# Nanobody interface with a DUF2508 family protein

Target, a DUF2508 family protein: MKILLEKLEKLERAEELANRAEADYISEPENEEFEKIFDRAYQNEFAAYDDLAKYIVQITSGEIDEKAARKLIHTKRNELKSLLQA

Starting nanobody, numbered sequentially along the chain: QVQLQESGGGLVQAGSSLRLACAATGSDIIFKDMGWYRQAPGKQRGMVAIIGIKGNTNYADSVKGRFTISRDNAKNTVYLQMNSLKPEDTATYYCHAKDFPFLLGREESEDYWGQGTQVTVSS

Backbone model:
């Protein structure tokens, strides 16, 4: 449970950073530095999302496949957090 | 091959509304920045509105509060709702799309442009 929570928090921080980086980039779209920062932040978000999904598959012994894990993260995140607090 | 096709332009009176659409083929827009640019005769092409992958938007000062960009990833289409049109909005409007290096597996981004649609606003 602690590892799952850590990975979820890492994903949430990566999502926040990617959203901020996009906001900066969209405000100055010709700024090549902002573009590179967003490209990196979005790559980090993908990696964190993928890492969390794979961990869910691992701890459920494959009863939840990667597709179902991604759906759980995307659509039921608050429910996932509630289970971790129990 | 990514292709962008604009539609919805025309001749309207000042104060009217128009809705531009940009239909994309050859690639999905869900992972692209999308935008609308315009060019009047004798002027450089300028940004009108852009919408990012995460949904952040930016507008030229001259259109803020009157124009709204939106995307419909399921229809592979981006829209520009133009309200309270003025004669100074008269221009050719171009759709723009951008792919980022990470998703392309490349070192540089790639830009795509439509052929343009004419918007003429009479007083």

Every structure and binding outcome here is computed, and nothing has been measured.

## The CDR loops around the target's Glu22 and Tyr42

The first variant changes the nanobody's Phe31 to Leu, Lys54 to Pro and Phe102 to Tyr. On the target, Phe31 grazes Tyr42, Lys54 contacts Glu22 and forms a salt bridge with Glu45, and Phe102 meets Asp39, Gln43 and Phe46. This variant is expected to bind far more weakly than the parent sequence, the best design so far. It yields no reliable complex. Proline removes a charge and a backbone NH, which may matter, but the replacements are confounded.

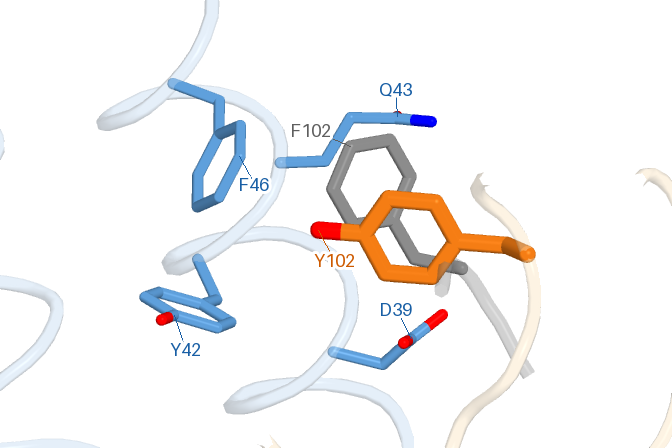
Overlay of Phe102 to Tyr near the target's Asp39, Tyr42, Gln43 and Phe46, with the old side chain gray, the new one orange and target residues blue. Each close-up shows one of several predicted models, with close polar atoms joined by dashes; the text goes by what most predictions agree on, which may be fewer bonds.

Next, Phe31 to Leu is tried alone, at CDR1's light contact with the target's Tyr42. My guess from the models is that binding is essentially unchanged. Leucine rests against Tyr42, so the earlier loss probably involves Pro54 or Tyr102.

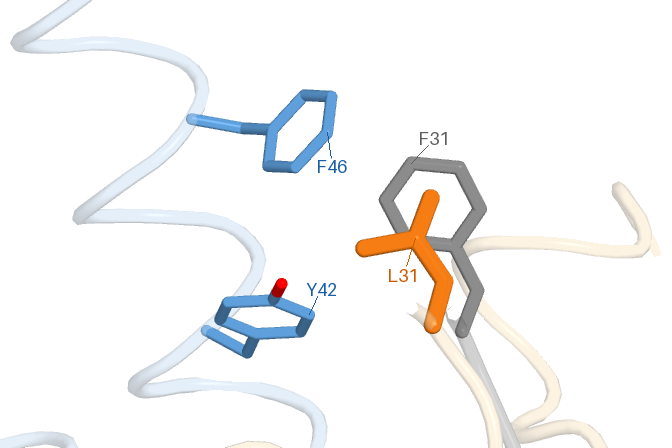
Phe31 to Leu, with the target's Tyr42 and Phe46.

Asp33 to Ser, Lys54 to Leu and Glu107 to Gly come together. Asp33 lies near the target's like-charged Glu22, Lys54 pairs with its Glu45, and Glu107 in CDR3 has no steady partner. Predicted call: better, and this becomes the parent sequence. Ser33 brushes the target's Tyr25 and Ile26. Leu54 gives up the salt bridge but keeps the backbone hydrogen bond to Glu22 and nestles against Ala18 and Phe38. Less repulsion from an acidic surface is plausible, though no single replacement can be credited yet.

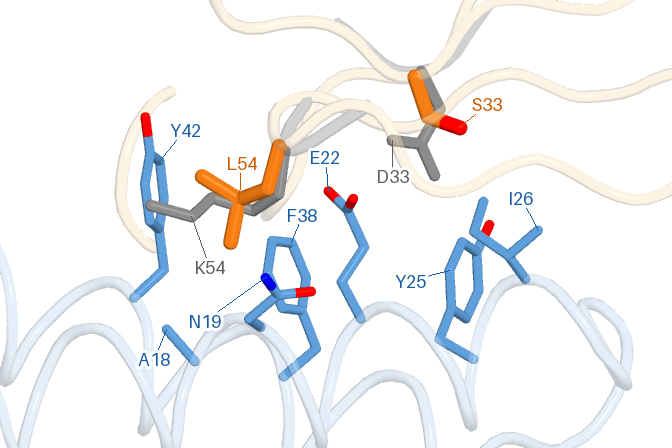
Lys54 to Leu and Asp33 to Ser, with target residues including Ala18, Glu22, Tyr25 and Phe38.

## CDR3, CDR1 and the target's Tyr25 and Glu35

Asp99 to Pro alters a CDR3 residue with no lasting target contact. Computed scoring places it above the parent sequence, and it is carried forward. Proline makes no contact either, but the nanobody's Lys32 now lies against the target's Tyr25 and forms a salt bridge with Glu35, while Lys98 loses its packing against both. Stiffening the loop or removing its negative charge may favor this arrangement.

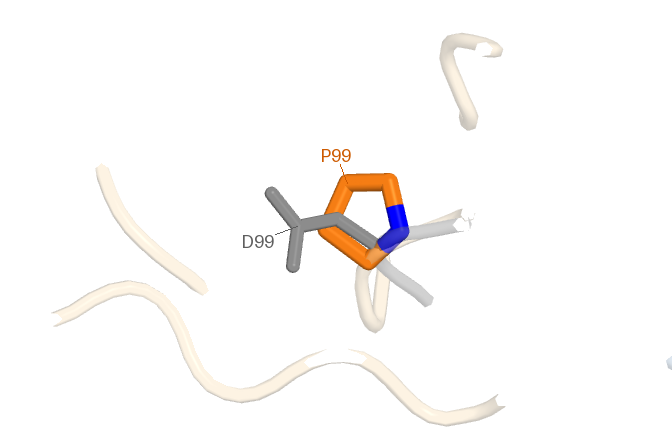
Asp99 to Pro, with no target residue close enough to draw.

Ser33 to Asp restores the starting residue where serine now hydrogen-bonds to the target's Tyr25. The variant is predicted to show weaker binding than the parent sequence. Aspartate keeps that bond but puts negative charge near the target's Glu22, and the nanobody's Lys32 loses Tyr25 and Glu35. This suggests that serine contributed to the earlier gain.

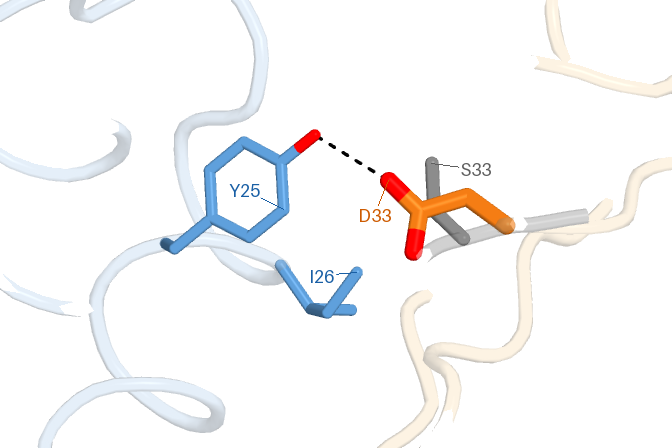
Ser33 to Asp, with the target's Tyr25 and Ile26.

Ile30 to Trp enlarges a CDR1 residue that has no steady target partner. My prediction is that it weakens binding. Tryptophan only skims the target's Tyr42, and Lys32 again lets go of Tyr25 and Glu35, perhaps because the bulky ring shifts CDR1.

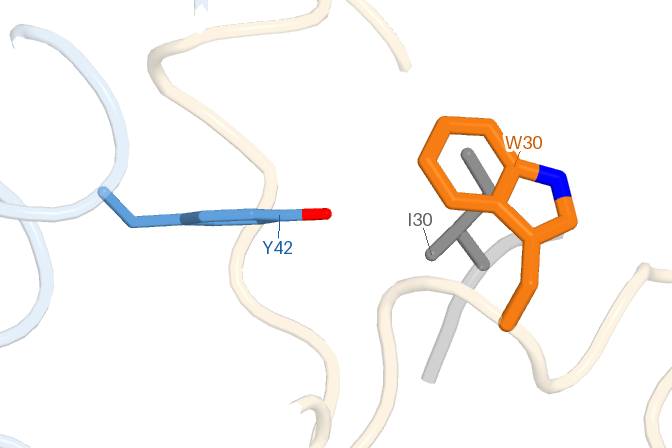
Overlay of Ile30 to Trp, with the target's Tyr42.

Another variant combines Ile29 to Ala, Ser33 to Asp and Leu54 to Lys. Ile29 makes no regular contact, Ser33 bonds to the target's Tyr25, and Leu54 sits against its Ala18 and Glu22. Predicted call: no real difference. Lys54 regains the target's Glu45, Asp33 holds Tyr25, and Lys32 keeps its salt bridge to Glu35 despite losing packing there. The cost of Asp33 apparently depends on its surroundings.

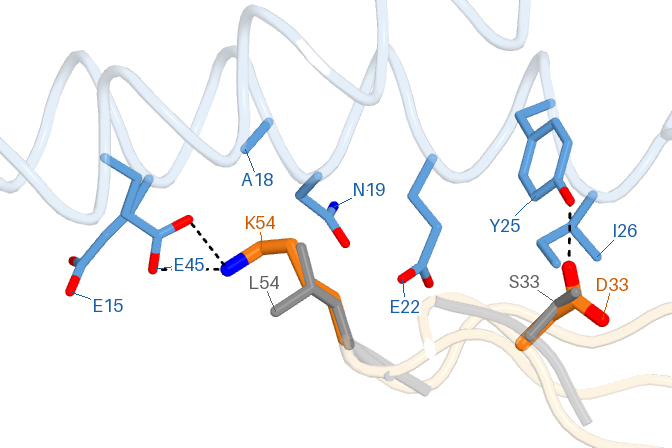
Leu54 to Lys and Ser33 to Asp, with target residues including Ala18, Glu22, Tyr25 and Glu45.

## Residues near the target's Ile26, Phe38 and Asp39

Ile51 to Asp changes a CDR2 residue that only grazes the target's Ile26. Computed scoring places it far below the parent sequence, with no dependable binding mode. So slight a contact cannot explain this. The position usually faces into a nanobody's core, where a charge could disturb the support for CDR2.

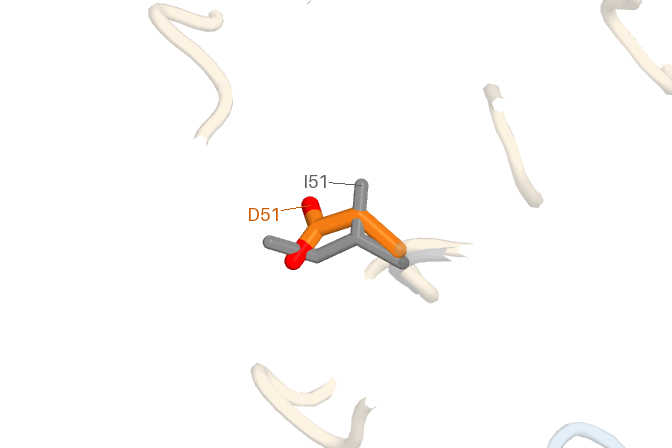
Overlay of Ile51 to Asp, with no target residue close enough to draw.

Phe100 to Asn removes a CDR3 ring that lies against the target's Phe38, Asp39 and Tyr42. The variant is expected to bind on par with the parent sequence. Asparagine just reaches Asp39 and Tyr42, so the ring seems less important than its contacts suggest.

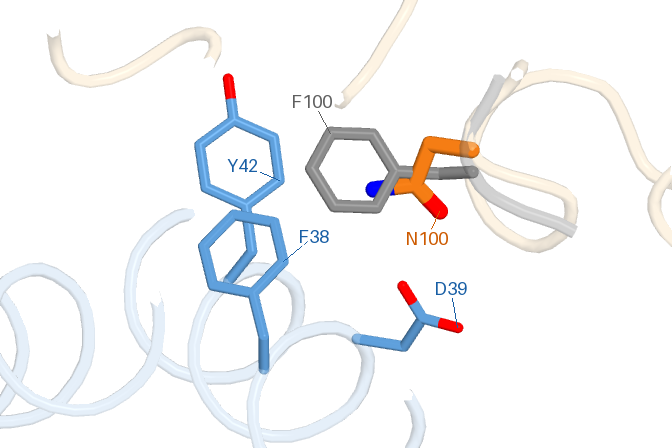
Phe100 to Asn, with the target's Phe38, Asp39 and Tyr42.

Ser33 to Asp and Leu54 to Lys return, now with Phe31 to Leu. In the parent sequence, Phe31 has no steady contact, Ser33 bonds to the target's Tyr25, and Leu54 meets its Ala18 and Glu22. My guess from the models is that this combination weakens binding. Leu31 reaches the target's Tyr42 and Lys54 its Glu45, but Asp33 sits near Glu22, and Lys32 loses Tyr25 and Glu35. Unlike the version with Ala29, this one lacks the Lys32 salt bridge to Glu35, which may explain the difference.

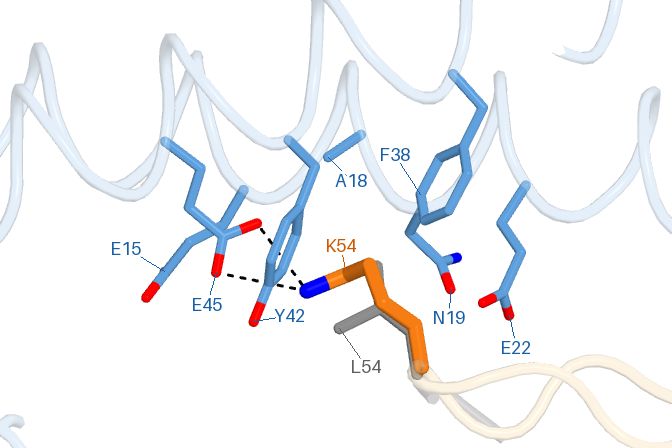
Leu54 to Lys, with target residues including Ala18, Glu22, Phe38 and Glu45.

Ile51 to Trp puts a large hydrophobic residue at the marginal contact with the target's Ile26. Predicted call: much worse. No credible complex emerges. Together with the aspartate result, this suggests that both shape and polarity matter here.

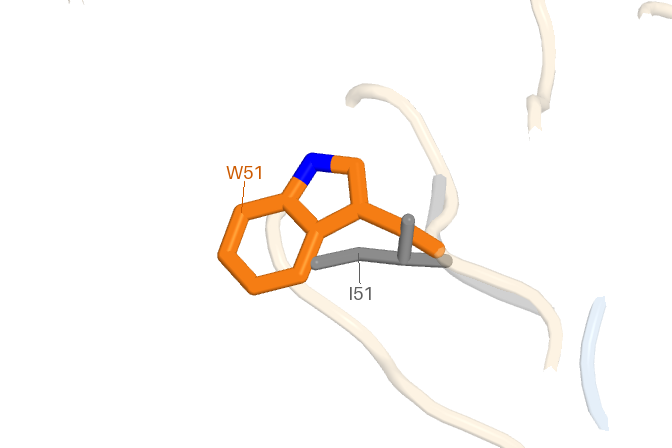
Overlay of Ile51 to Trp, with no target residue close enough to draw.

## Contacts with the target's Glu35 and its neighbors

Lys32 to Trp, Ser33 to Thr and Asn58 to Pro are made together. On the target, Lys32 forms salt bridges with Glu35 and Asp39 and leans on Tyr25 and Phe38. Ser33 bonds to Tyr25, and Asn58 to the backbone of Ile26 and Ser27. Computed scoring places the variant far below the parent sequence, and its placement is uncertain. Losing the lysine's charge or the asparagine's hydrogen bonds could each be responsible.

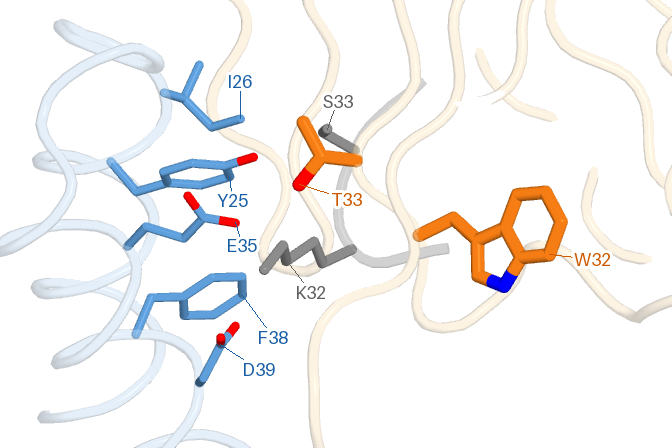
Overlay of Lys32 to Trp and Ser33 to Thr, with the target's Tyr25, Ile26, Glu35, Phe38 and Asp39.

Ser109 to Asp alters a CDR3 residue that brushes the target's Glu35. The variant is predicted to bind about as well as the parent sequence. Aspartate makes no steady contact, which probably makes its charge tolerable. Ser33 loses its bond to the target's Tyr25 without evident cost.

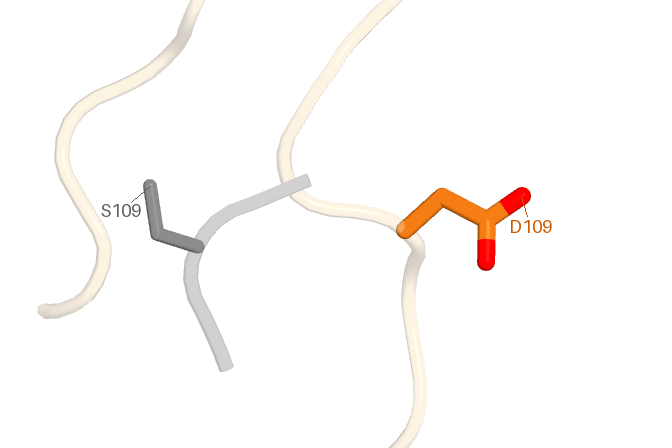
Overlay of Ser109 to Asp, with no target residue close enough to draw.

The next variant carries Gly55 to Asn, Lys98 to Arg and Leu104 to Arg. The backbone of Gly55 bonds to the target's Glu22, Lys98 pairs with its Glu35, and Leu104 has no regular partner. My prediction is that binding weakens greatly. No convincing complex appears despite the added positive charge. The CDR2 turn may need glycine, but that replacement is not isolated.

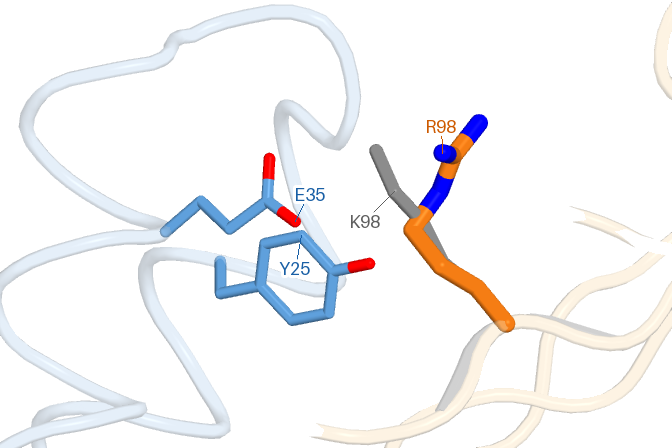
Overlay of Lys98 to Arg, with the target's Tyr25 and Glu35.

## CDR2 along the target's Glu22 and Ile26

Gly52 to Gln adds a side chain where the nanobody lightly touches the target's Glu22 and Ile26. Predicted call: much worse. With no trustworthy complex to inspect, one possibility is that a long polar side chain disrupts CDR2's close approach to the helix.

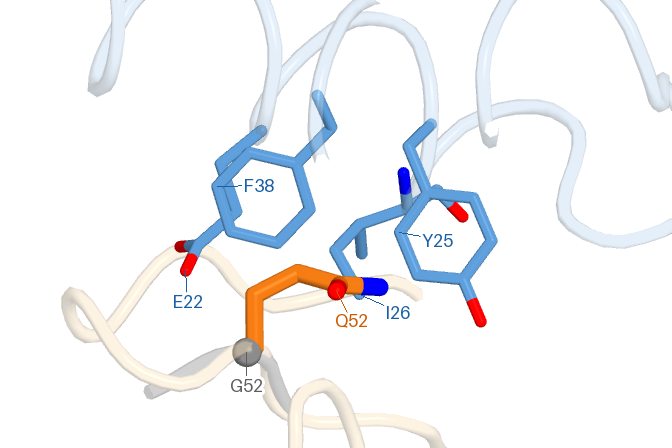
Overlay of Gly52 to Gln, with the target's Glu22, Tyr25, Ile26 and Phe38.

Ile51 to Phe, Gly52 to Leu and Asn56 to Gly are combined. Ile51 and Gly52 both skim the target's Ile26, while Asn56 hydrogen-bonds to its Asn19 and Glu22 and rests on Ala23 and Ile26. Computed scoring places the variant below the parent sequence. Phe51 makes no steady contact, but Leu52 fits against the target's Glu22, Tyr25 and Ile26, so a side chain can be accommodated in this setting. Gly56 retains only a backbone bond to Glu22, and Ile53 loses its own. The lost hydrogen bonds may outweigh the new packing.

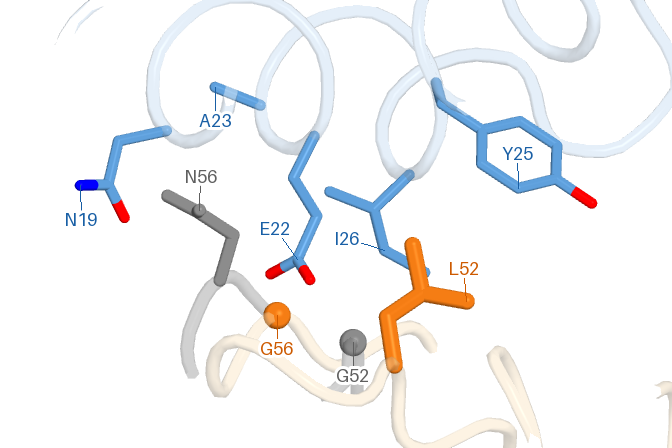
Asn56 to Gly and Gly52 to Leu, with the target's Asn19, Glu22, Ala23, Tyr25 and Ile26.

Ile51 to Ser and Gly52 to Ser revisit the light contacts with the target's Ile26, while Phe100 to Gly removes the ring beside its Phe38, Asp39 and Tyr42. The variant is expected to bind far more weakly than the parent sequence. Ser52 gains a hydrogen bond to the target's Glu22, whereas Ser51 and Gly100 have no steady partners. Poorer support beneath CDR2 or a floppier CDR3 could be the cause.

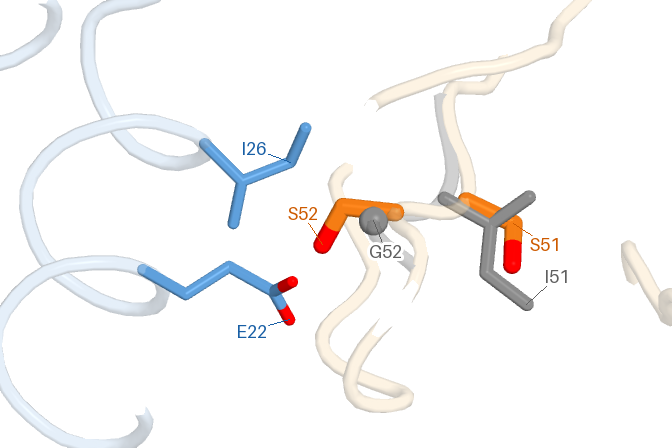
Gly52 to Ser and Ile51 to Ser, with the target's Glu22 and Ile26.

Ile53 to Phe, Asn58 to Met and Ser109 to Arg come together. On the target, Ile53 meets Tyr42 and bonds through its backbone to Glu22, Asn58 bonds to the backbone of Ile26 and Ser27, and Ser109 grazes Glu35. My prediction is that binding is much weaker. The nanobody shifts position: Phe53 brushes the target's His74, Met58 meets Asn19 and Arg20, and Arg109 pairs with Asp39. These contacts apparently cannot replace the original ones, including Ile50 against the target's Ile26 and Lys98 with its Glu35.

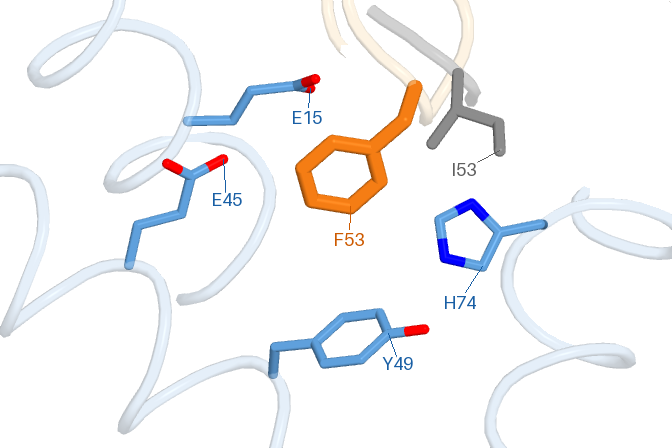
Overlay of Ile53 to Phe, with the target's Glu15, Glu45, Tyr49 and His74.

## The whole interface

The best design carries Asp33 to Ser, Lys54 to Leu, Asp99 to Pro and Glu107 to Gly. It is predicted to bind far better than the starting nanobody, with a confidently modelled interface.

Its sequence is: QVQLQESGGGLVQAGSSLRLACAATGSDIIFKSMGWYRQAPGKQRGMVAIIGILGNTNYADSVKGRFTISRDNAKNTVYLQMNSLKPEDTATYYCHAKPFPFLLGRGESEDYWGQGTQVTVSS

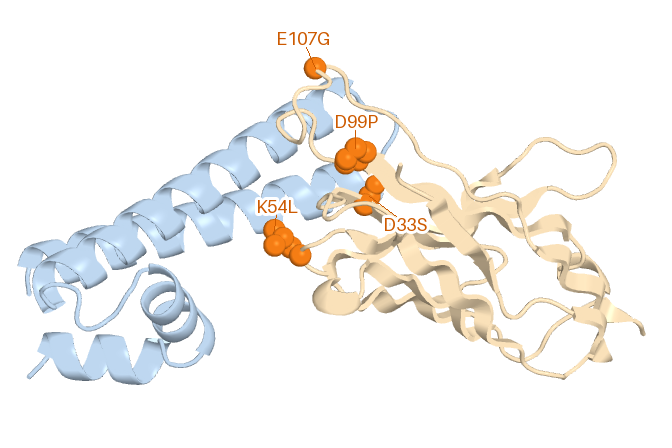
The final complex, with the target pale blue, the nanobody pale orange and side chains that differ from the start as orange spheres.

The predictions favor a CDR2 that holds the target's Glu22 through the backbone of residues 53 to 56. Asn56 and Asn58 supply side-chain hydrogen bonds, while Ile50 and Ile53 provide hydrophobic contact with the target's Ile26 and Tyr42. Ile51 and Gly52 are best kept, since every variant changing them is predicted to bind more weakly. Position 54 can take leucine or lysine.

Opposite the target's Glu35 and Asp39, the models favor positive charge from Lys32 and Lys98, supported by a small neutral residue at 33 and proline at 99. Pro101 and Phe102 extend the interface to the target's Asp39 and Gln43, while positions 31, 100 and 109 tolerate some change. The predictions generally disfavor an acid at 33, bulk at 30, and replacements that pull Lys32 away from Glu35 or remove CDR2's hydrogen bonds.